# Editing a minibinder against an acyltransferase

The target acyltransferase: MLPDADELAEVLLDLAVPHEDINALVRMGRRVTDDPELLRFLRASVEELVRGMGEVGGAVDLPQLDWASGPLQRCFPVYVFVAALPYTRAYHRARGIPADVSRRTLADLGRNMTVHRRRYGRAGVQAPWWLTRHFRGELYQLGRLQFERTRPGQRTARALTAAGLDMGSGALCLNLHIPDCLGPLSPAACERSLALAADFFATHYPEEKFRAALCHSWLLDGQLKQYLPADSNIVRFQDRFHIVHEDREQADTEPVQFVFGDPELAVGTLPRRTAVERAVGDHLRAGGHWYIGHGWFAL

The starting 70-residue minibinder: SLKRRLVRRFWRWLKRFMRKRFGPGVYIQYDGDDGEITIYFDDDDDHSEARRLFRRLVRLFRRFLRRLFN

The predicted pose of the binder on its target:
């Protein structure tokens, strides 16, 4: 199931796992291999992860190791993803996915662990259900943006149909995700990502028709226009979308995590170095709240 | 400990209950170190009813634990 210690360390490096976590993960990997109950749980978890690989919208609920505690419980998803790698790589190879796209996409595991360590001061995987998209061929990183093959929710699907798009059986969309660590969200970077995605999906998923690009993010909150000029990168990004709705429930932790790196920072301590930092922090300091916006544009 | 076992039993029940009522796109994460229970959704539909119910159930359970152990 798992590679040997030397190979495991190399795999973890390729997945961008924080260097300070690698030795402990390699040591615990021996326990997972040597304990029949843990090995059985690993096998069952990998089976769940890989079932229906490549299909859109698989509702994969990875089993959680709830009868153990500590580092092994927190890090167990790492072993599930590592053990699944041969299947993911075979799928990517069969689809002709370039190795550099595969590597960049799967490295989000290590970025997730970096976020977990910043927040909790220890190794772990925050929201492992999110990473199943990466390992199942549902999501790819293409330049500045990530693109997920998806079906829209009911509210978005109604908006697309009302706008004249054919949302009949089998209609798909590309859900856009914006990593916080890949530089400015400039119009040029976005245009390059969209061009890469157009070529990528036409080449590797020619049987699929993607009707629209979707985005579900605090970056689509219209309140940002109160603080940022019309020619700012974020406002120009917003202007690409037709906004369907904004969530009614506040999502203040989203921009705080994205901009400041820790969703639990006290509002009074937030720095004011950049325009975006000031926009997010000043609004919160005034008693305001941020919301997830939901938008689309036709492909 | 008894407290930890009760939290795990509640989490398993809550996960099953919420997924049955609101569908398989509901995810309930458990953190064994601090006992934190978190809810996530995998689509853009309105989940406010599910979030309100989740928060209420967790609040009631936390109150029960406080009475039992404090």
């Amino acid at each position: 199931m798992l590679p040997d210690a030397d190979e495991l360390a190399e795999v973890l490096l390729d997945l961008a796992v924080p260097h300070e976590d690698i030795n402990a993960l390699v040591r615990m990997g021996r326990r997972v291999t040597d304990d029949p109950e843990l090995l059985r749980f690993l096998r069952a978890s990998v089976e769940e992860l890989v079932r229906g690989m490549g299909e859109v919208g698989g509702a994969v609920d990875l089993p959680q190791l709830d009868w153990a505690s500590g580092p092994l419980q927190r890090c167990f998803p790492v072993y599930v993803f590592v053990a699944a790698l041969p299947y993911t790589r075979a799928y990517h190879r069969a689809r002709g996915i370039p190795a550099d796209v595969s590597r960049r996409t799967l490295a989000d595991l290590g970025r997730n662990m970096t976020v977990h360590r910043r927040r909790y001061g220890r190794a772990g995987v925050q929201a492992p259900w999110w990473l199943t998209r990466h390992f199942r061929g549902e999501l790819y990183q293409l330049g500045r943006l990530q693109f997920e093959r998806t079906r829209p929710g009911q509210r978005t699907a109604r908006a697309l149909t009302a706008a004249g798009l054919d949302m009949g059986s089998g209609a798909l969309c590309l859900n856009l995700h914006i990593p916080d660590c890949l530089g400015p969200l400039s119009p040029a970077a976005c245009e390059r990502s969209l061009a890469l995605a157009a070529d990528f999906f036409a080449t590797h998923y020619p049987e699929e028709k993607f009707r629209a690009a979707l985005c579900h993010s605090w970056l689509l909150d219209g309140q940002l226009k109160q603080y940022l000029p019309a020619d700012s990168n974020i406002v120009r990004f917003q202007d690409r979308f037709h906004i369907v709705h904004e969530d009614r429930e506040q999502a203040d932790t989203e921009p705080v995590q994205f901009v400041f790196g820790d969703p639990e920072l006290a509002v009074g301590t937030l720095p004011r170095r950049t325009a975006v930092e000031r926009a997010v922090g000043d609004h919160l300091r005034a008693g305001g709240h941020w919301y997830i916006g939901h938008g689309w544009f036709a492909l | 400990s008894l407290k930890r076992r009760l939290v795990r039993r509640f989490w398993r029940w809550l996960k099953r209950f919420m997924r049955k009522r609101f569908g398989p796109g509901v995810y309930i994460q458990y953190d064994g170190d601090d006992g934190e229970i978190t809810i996530y959704f995998d689509d853009d539909d309105d989940h406010s009813e599910a979030r309100r119910l989740f928060r209420r159930l967790v609040r009631l359970f936390r109150r029960f634990l406080r009475r039992l152990f404090n």

The site centres on a target loop running from Ala59 to Gly70. The binder's first helix faces its acidic Asp61 and Asp66, while the binder's first strand makes backbone hydrogen bonds to its Gln64. Acidic binder loops reach target Arg74 and Arg122 and the stretch from Gly153 to Thr156. Binder tyrosines rest against target Trp129, and the second helix meets target Glu249.

All structures and binding effects here come from computation, not experiment. Each mutant is compared with its parent, the best design so far.

## 1. Arg12→Lys

Binder Arg12, in the first helix, forms a salt bridge with target Asp66. On a quick pass, the edit seems neutral for predicted binding, and the parent stays. Lysine keeps the bridge, so either positive side chain appears to serve.

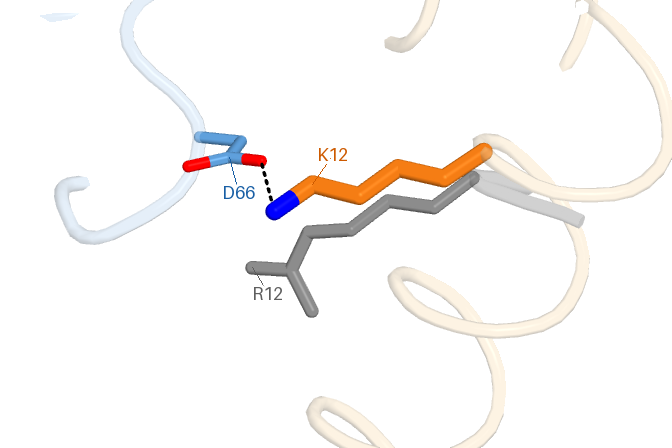
Binder Arg12→Lys beside target Asp66, with the old side chain gray, the new one orange and the target blue. Here and below, any dashes link polar atoms that lie close in one sampled model; the text goes by what most predictions agree on, which may be fewer bonds.

## 2. Arg12→Lys + Asp33→His

Binder Arg12 pairs with target Asp66, while Asp33, in a binder loop, bridges to target Arg74 and Arg122 and hydrogen-bonds to the backbone of target Gly70. For this binder, the pair is predicted to hinder binding and is dropped. The mutant cannot be placed reliably, so its contacts are unknown. Since Lys12 alone is neutral, suspicion falls on removing a negative charge beside the target arginines.

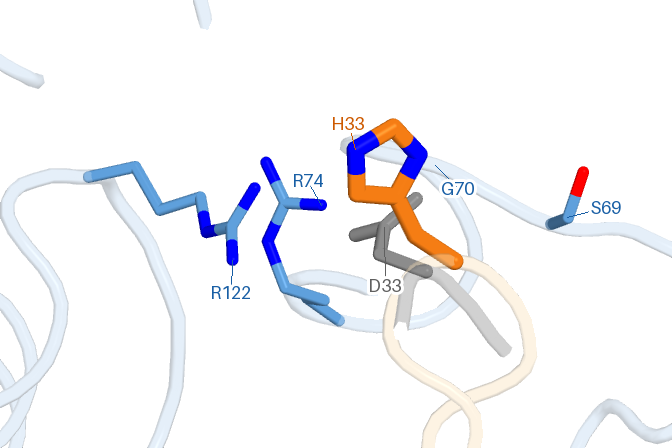
Binder Asp33→His with target Ser69, Gly70, Arg74 and Arg122.

## 3. Gly32→Ala

Gly32, in the same binder loop, makes a backbone hydrogen bond to target Gln73. Applied to the parent, the edit favors modelled binding and is carried forward. Alanine keeps that bond and settles against target Ser69. Around target Asp66, binder Trp11 gains a hydrogen bond and binder Arg8 loses one. The added methyl probably helps by filling a little space, and may also steady the loop.

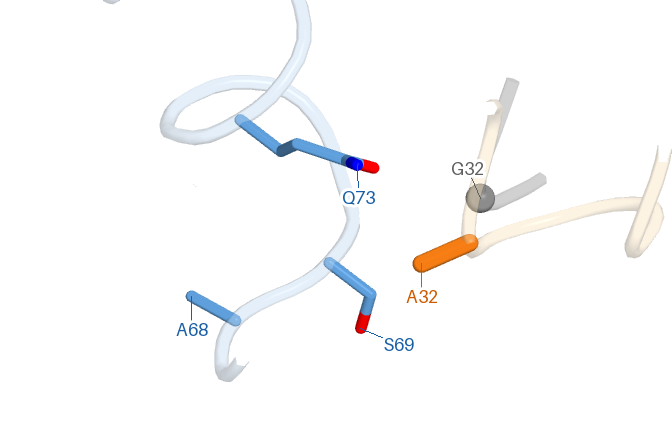
Binder Gly32→Ala with target Ala68, Ser69 and Gln73.

## 4. Gly35→Glu

Binder Gly35, in the second strand, has no lasting contact with the target. At first look, the edit leaves predicted binding about the same, and it is not kept. Glutamate finds no partner either. Neighbouring binder Asp34 gains a salt bridge to target Arg122, without evident benefit.

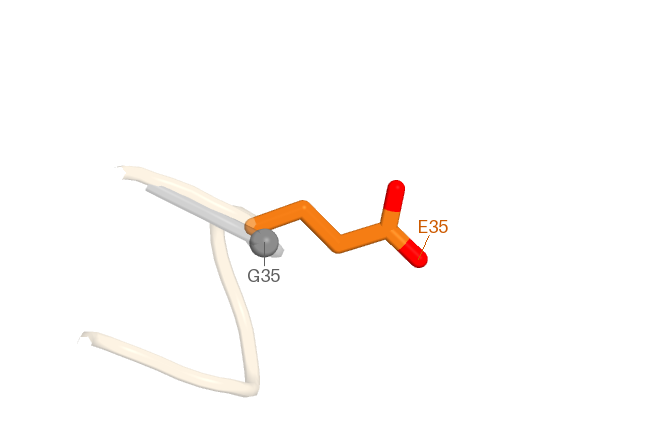
Binder Gly35→Glu, with no target residue near enough to draw.

## 5. Tyr30→His + Asp42→Ile

Binder Tyr30, in the first strand, lies against target Asp66 and makes backbone hydrogen bonds to target Gln64 and Gln73. Binder Asp42, in a loop, touches target Trp129 and pairs with target Arg133. In this binder, the combination is expected to weaken binding and is discarded.

His30 retains only the bond to Gln64. Ile42 touches target Ala59 and reaches Arg133 by a backbone hydrogen bond, without the salt bridge. Binder Ala32 also leaves target Ser69, and binder Arg51 loses its bridge to target Glu249. Lost packing or lost charge pairing could be responsible, but the edits cannot be separated.

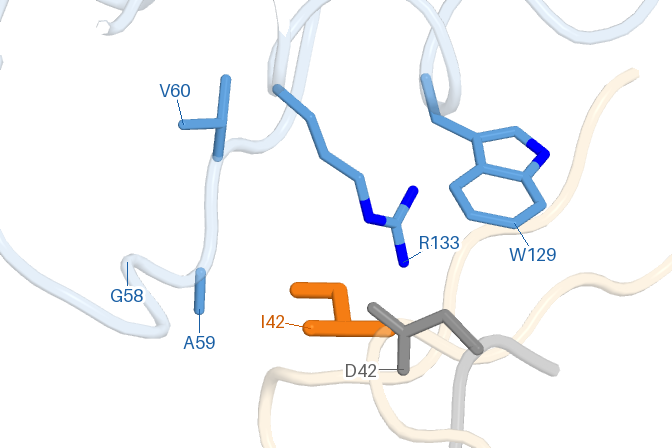
Binder Asp42→Ile with target Ala59, Trp129 and Arg133.

## 6. Arg55→Lys

Binder Arg55, in the second helix, bridges to target Glu249. Applied to the parent, the edit is computed to be binding-neutral, so arginine stays. Lysine makes no persistent contact, which suggests that this bridge contributes little, as is common for charge pairs exposed to water.

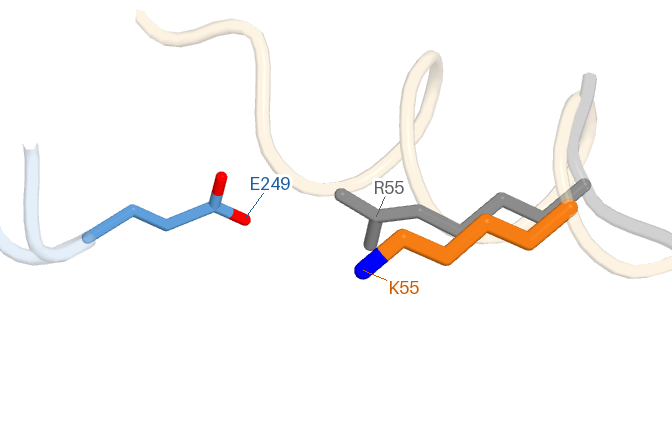
Binder Arg55→Lys with target Glu249.

## 7. Asp33→Tyr

In the parent, binder Asp33 pairs with target Arg74 and hydrogen-bonds to the backbone of target Gly70. A quick pass predicts that the edit hurts binding badly, and it is rejected. No dependable placement emerges. Histidine and tyrosine both put a bulky ring where a small carboxylate sat, so this spot probably needs the charge, the compact shape or both.

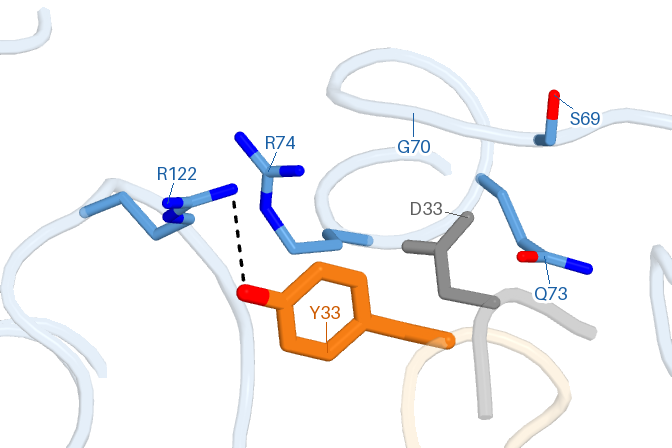
Binder Asp33→Tyr with target Gly70, Gln73, Arg74 and Arg122.

## 8. Trp11→Gln

Binder Trp11, in the first helix, lies across target Gln64 and Asp66 and hydrogen-bonds to the latter. For this binder, the edit hinders predicted binding, and tryptophan stays. Glutamine keeps the hydrogen bond but gives up the packing. Binder Tyr30 also comes off target Asp66, and several polar contacts rearrange farther away. The likeliest cost is the loss of a broad ring against the target loop.

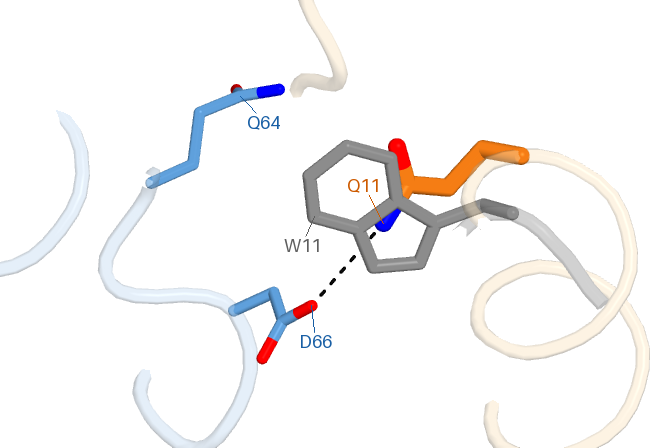
Binder Trp11→Gln with target Gln64 and Asp66.

## 9. Arg19→Phe + Ser48→His

Binder Arg19, in the first helix, leans on target Asp61 and forms a salt bridge with it. Binder Ser48, in the second helix, only grazes target Glu249. Made in the parent, these edits leave modelled binding much as it is, and neither is kept.

Phe19 lies along target Ala59, Val60 and Asp61, while His48 holds no contact. Binder Arg8 and Lys15 gain hydrogen bonds to the target backbone. The new interactions may roughly repay the lost bridge.

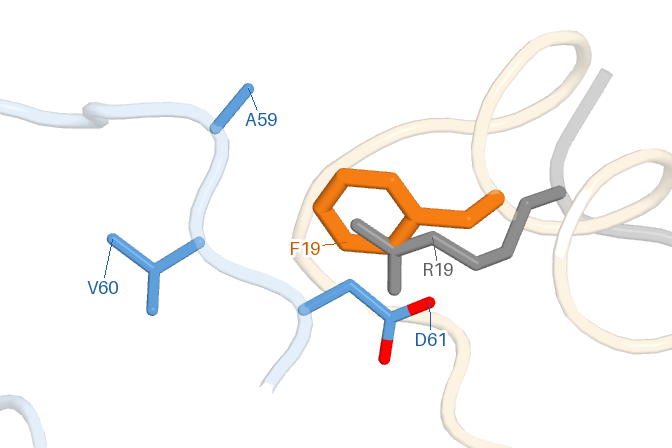
Binder Arg19→Phe with target Ala59, Val60 and Asp61.

## 10. Asp31→Ala + Asp45→Gly

Binder Asp31, in the first strand, pairs with target Arg122. Binder Asp45, in a loop, touches target Gly153 and hydrogen-bonds to the backbone of target Gln154. On a quick pass, the pair seems to hurt predicted binding severely, and the parent stands.

Ala31 merely brushes target Gln73, Gly45 has no stable contact, and binder Trp11 loses its hydrogen bond to target Asp66. Binder Asp34 takes up Arg122, evidently without making good the loss. Removing acids near basic target residues is a plausible cause, though neither edit can be singled out.

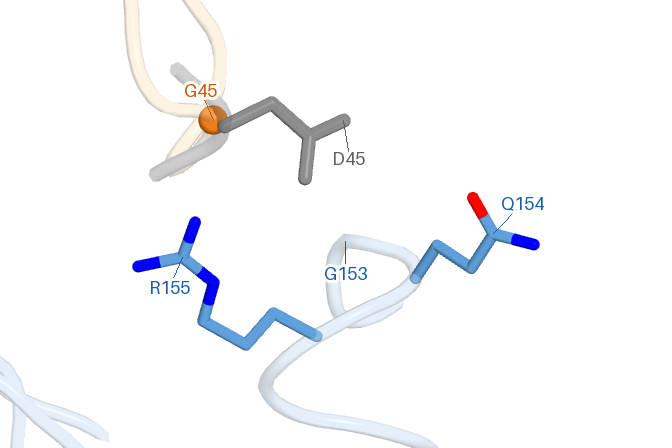
Binder Asp45→Gly with target Gly153, Gln154 and Arg155.

## 11. Asp43→Gly

Binder Asp43 sits within a loop of consecutive aspartates and has no regular partner on the target. For this binder, the edit is predicted to help binding, and it joins Ala32 in the parent. Glycine has no partner either, and binder Asp45 loses its bond to target Gln154, so the contacts do not explain the gain. Glycine may ease the turn or relieve crowded negative charge.

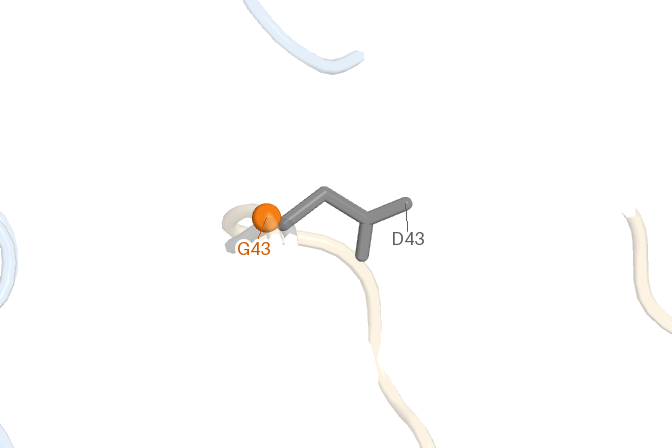
Binder Asp43→Gly, with no target residue near enough to draw.

## 12. Asp42→Glu

Binder Asp42 touches target Trp129 and bridges to target Arg133, close to the like charge of target Glu148. Applied to the parent, the edit is neutral for computed binding and is not adopted. Glutamate keeps the bridge and hydrogen-bonds to Trp129, while binder Asp44 gains a bond to the backbone of target Thr156. An acid of either length appears to fit.

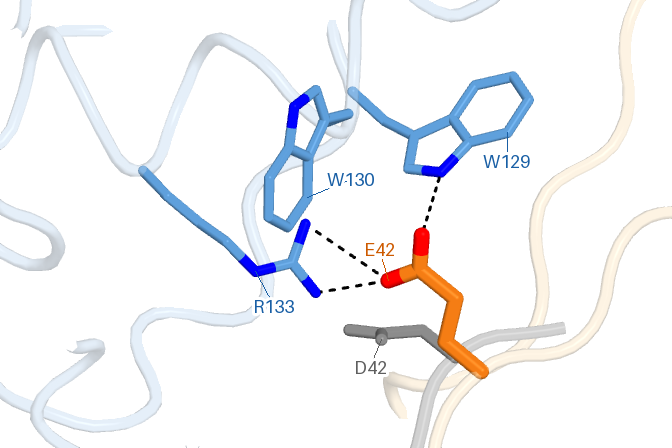
Binder Asp42→Glu with target Trp129, Trp130 and Arg133.

## 13. Lys15→Arg + Asn70→Gly

Binder Lys15, in the first helix, pairs with target Asp61, while Asn70, the binder's C-terminal residue, makes no sustained contact. At first look, the pair seems to help predicted binding, and both edits are carried forward.

Arg15 keeps the bridge, lies against Asp61 and hydrogen-bonds to its backbone. The new terminal glycine stays unengaged. Binder Asp45 regains its bond to target Gln154, although binder Arg19 loses its bridge to Asp61 and binder Pro24 leaves target Ala59. Arginine's broad guanidinium group offers a tempting explanation, but neither edit is tested alone.

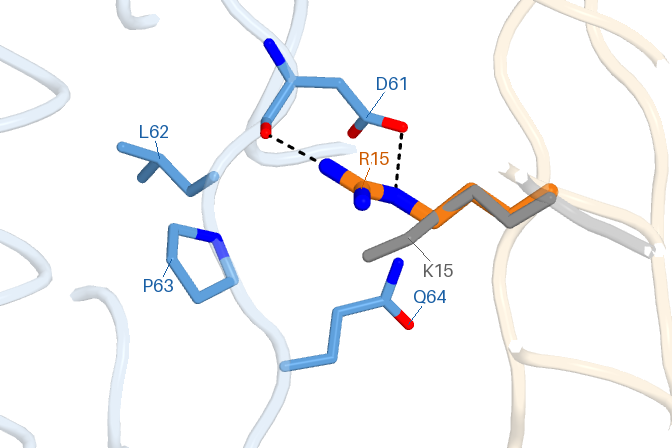
Binder Lys15→Arg with target Asp61, Leu62, Pro63 and Gln64.

## 14. Trp11→Phe

Binder Trp11 still covers target Gln64 and Asp66 and hydrogen-bonds to Asp66. In this binder, the edit is expected to be binding-neutral, and tryptophan remains. Phenylalanine keeps the packing without the bond, and binder Arg15 gains a bond to the backbone of target Leu62. Glutamine makes the opposite trade and fares worse, so aromatic packing is probably what matters here.

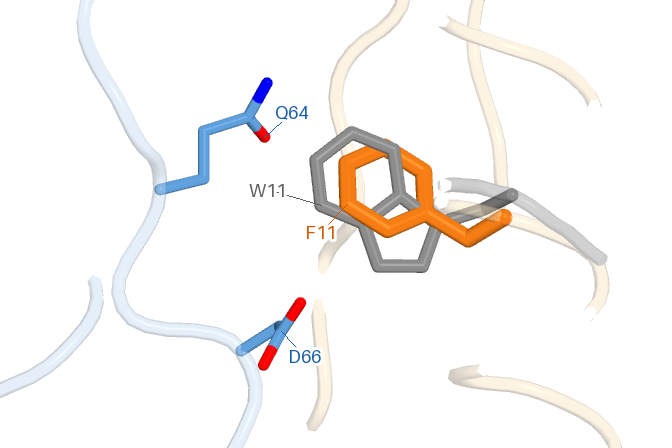
Binder Trp11→Phe with target Gln64 and Asp66.

## 15. Arg56→Lys

Binder Arg56, in the second helix, has no consistent contact with the target. Applied to the parent, the edit makes little difference to predicted binding and is left out. Lysine is equally unengaged and carries the same charge, which probably explains the result.

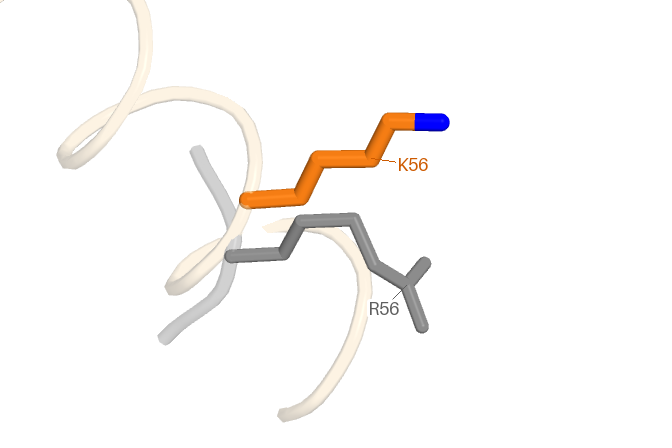
Binder Arg56→Lys, with no target residue near enough to draw.

## The resulting design and what the target wants

The best design overall is mutant 13: SLKRRLVRRFWRWLRRFMRKRFGPGVYIQYDADDGEITIYFDGDDDHSEARRLFRRLVRLFRRFLRRLFG

It carries Gly32→Ala + Asp43→Gly + Lys15→Arg + Asn70→Gly. Its predicted binding is far better than that of the starting design, and its interface is modelled with confidence.

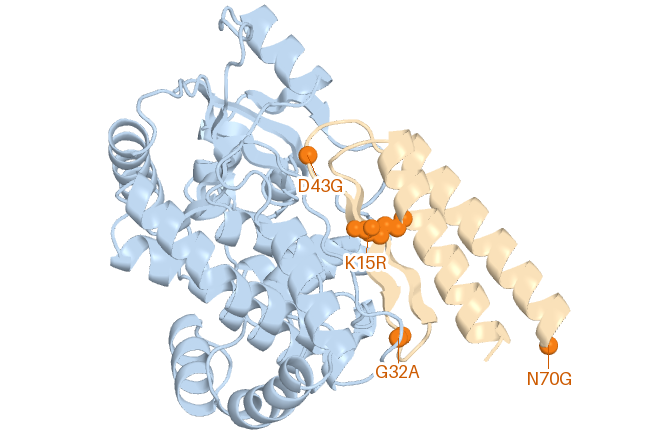
The whole final complex, with the target pale blue, the binder pale orange and the side chains that differ from the start as orange spheres.

Along the target loop bearing Asp61 and Asp66, the predictions favor an aromatic ring at binder position 11 and positive side chains at 12 and 15. Arginine or lysine serves at 12, while arginine at 15 is favored in company with glycine at 70. Binder Ile28 and Tyr30 supply backbone hydrogen bonds, and alanine suits position 32 better than glycine, against target Ser69.

Toward the target's arginines, the predictions favor aspartate at binder position 33 and accept either acid at 42, with glycine preferred at 43. They argue against a bulky ring at 33 or glutamine at 11, and against the paired losses of binder Tyr30 and Asp42 or, especially, Asp31 and Asp45. Binder positions 19, 35, 48, 55 and 56 tolerate the edits tried, with no clear predicted gain.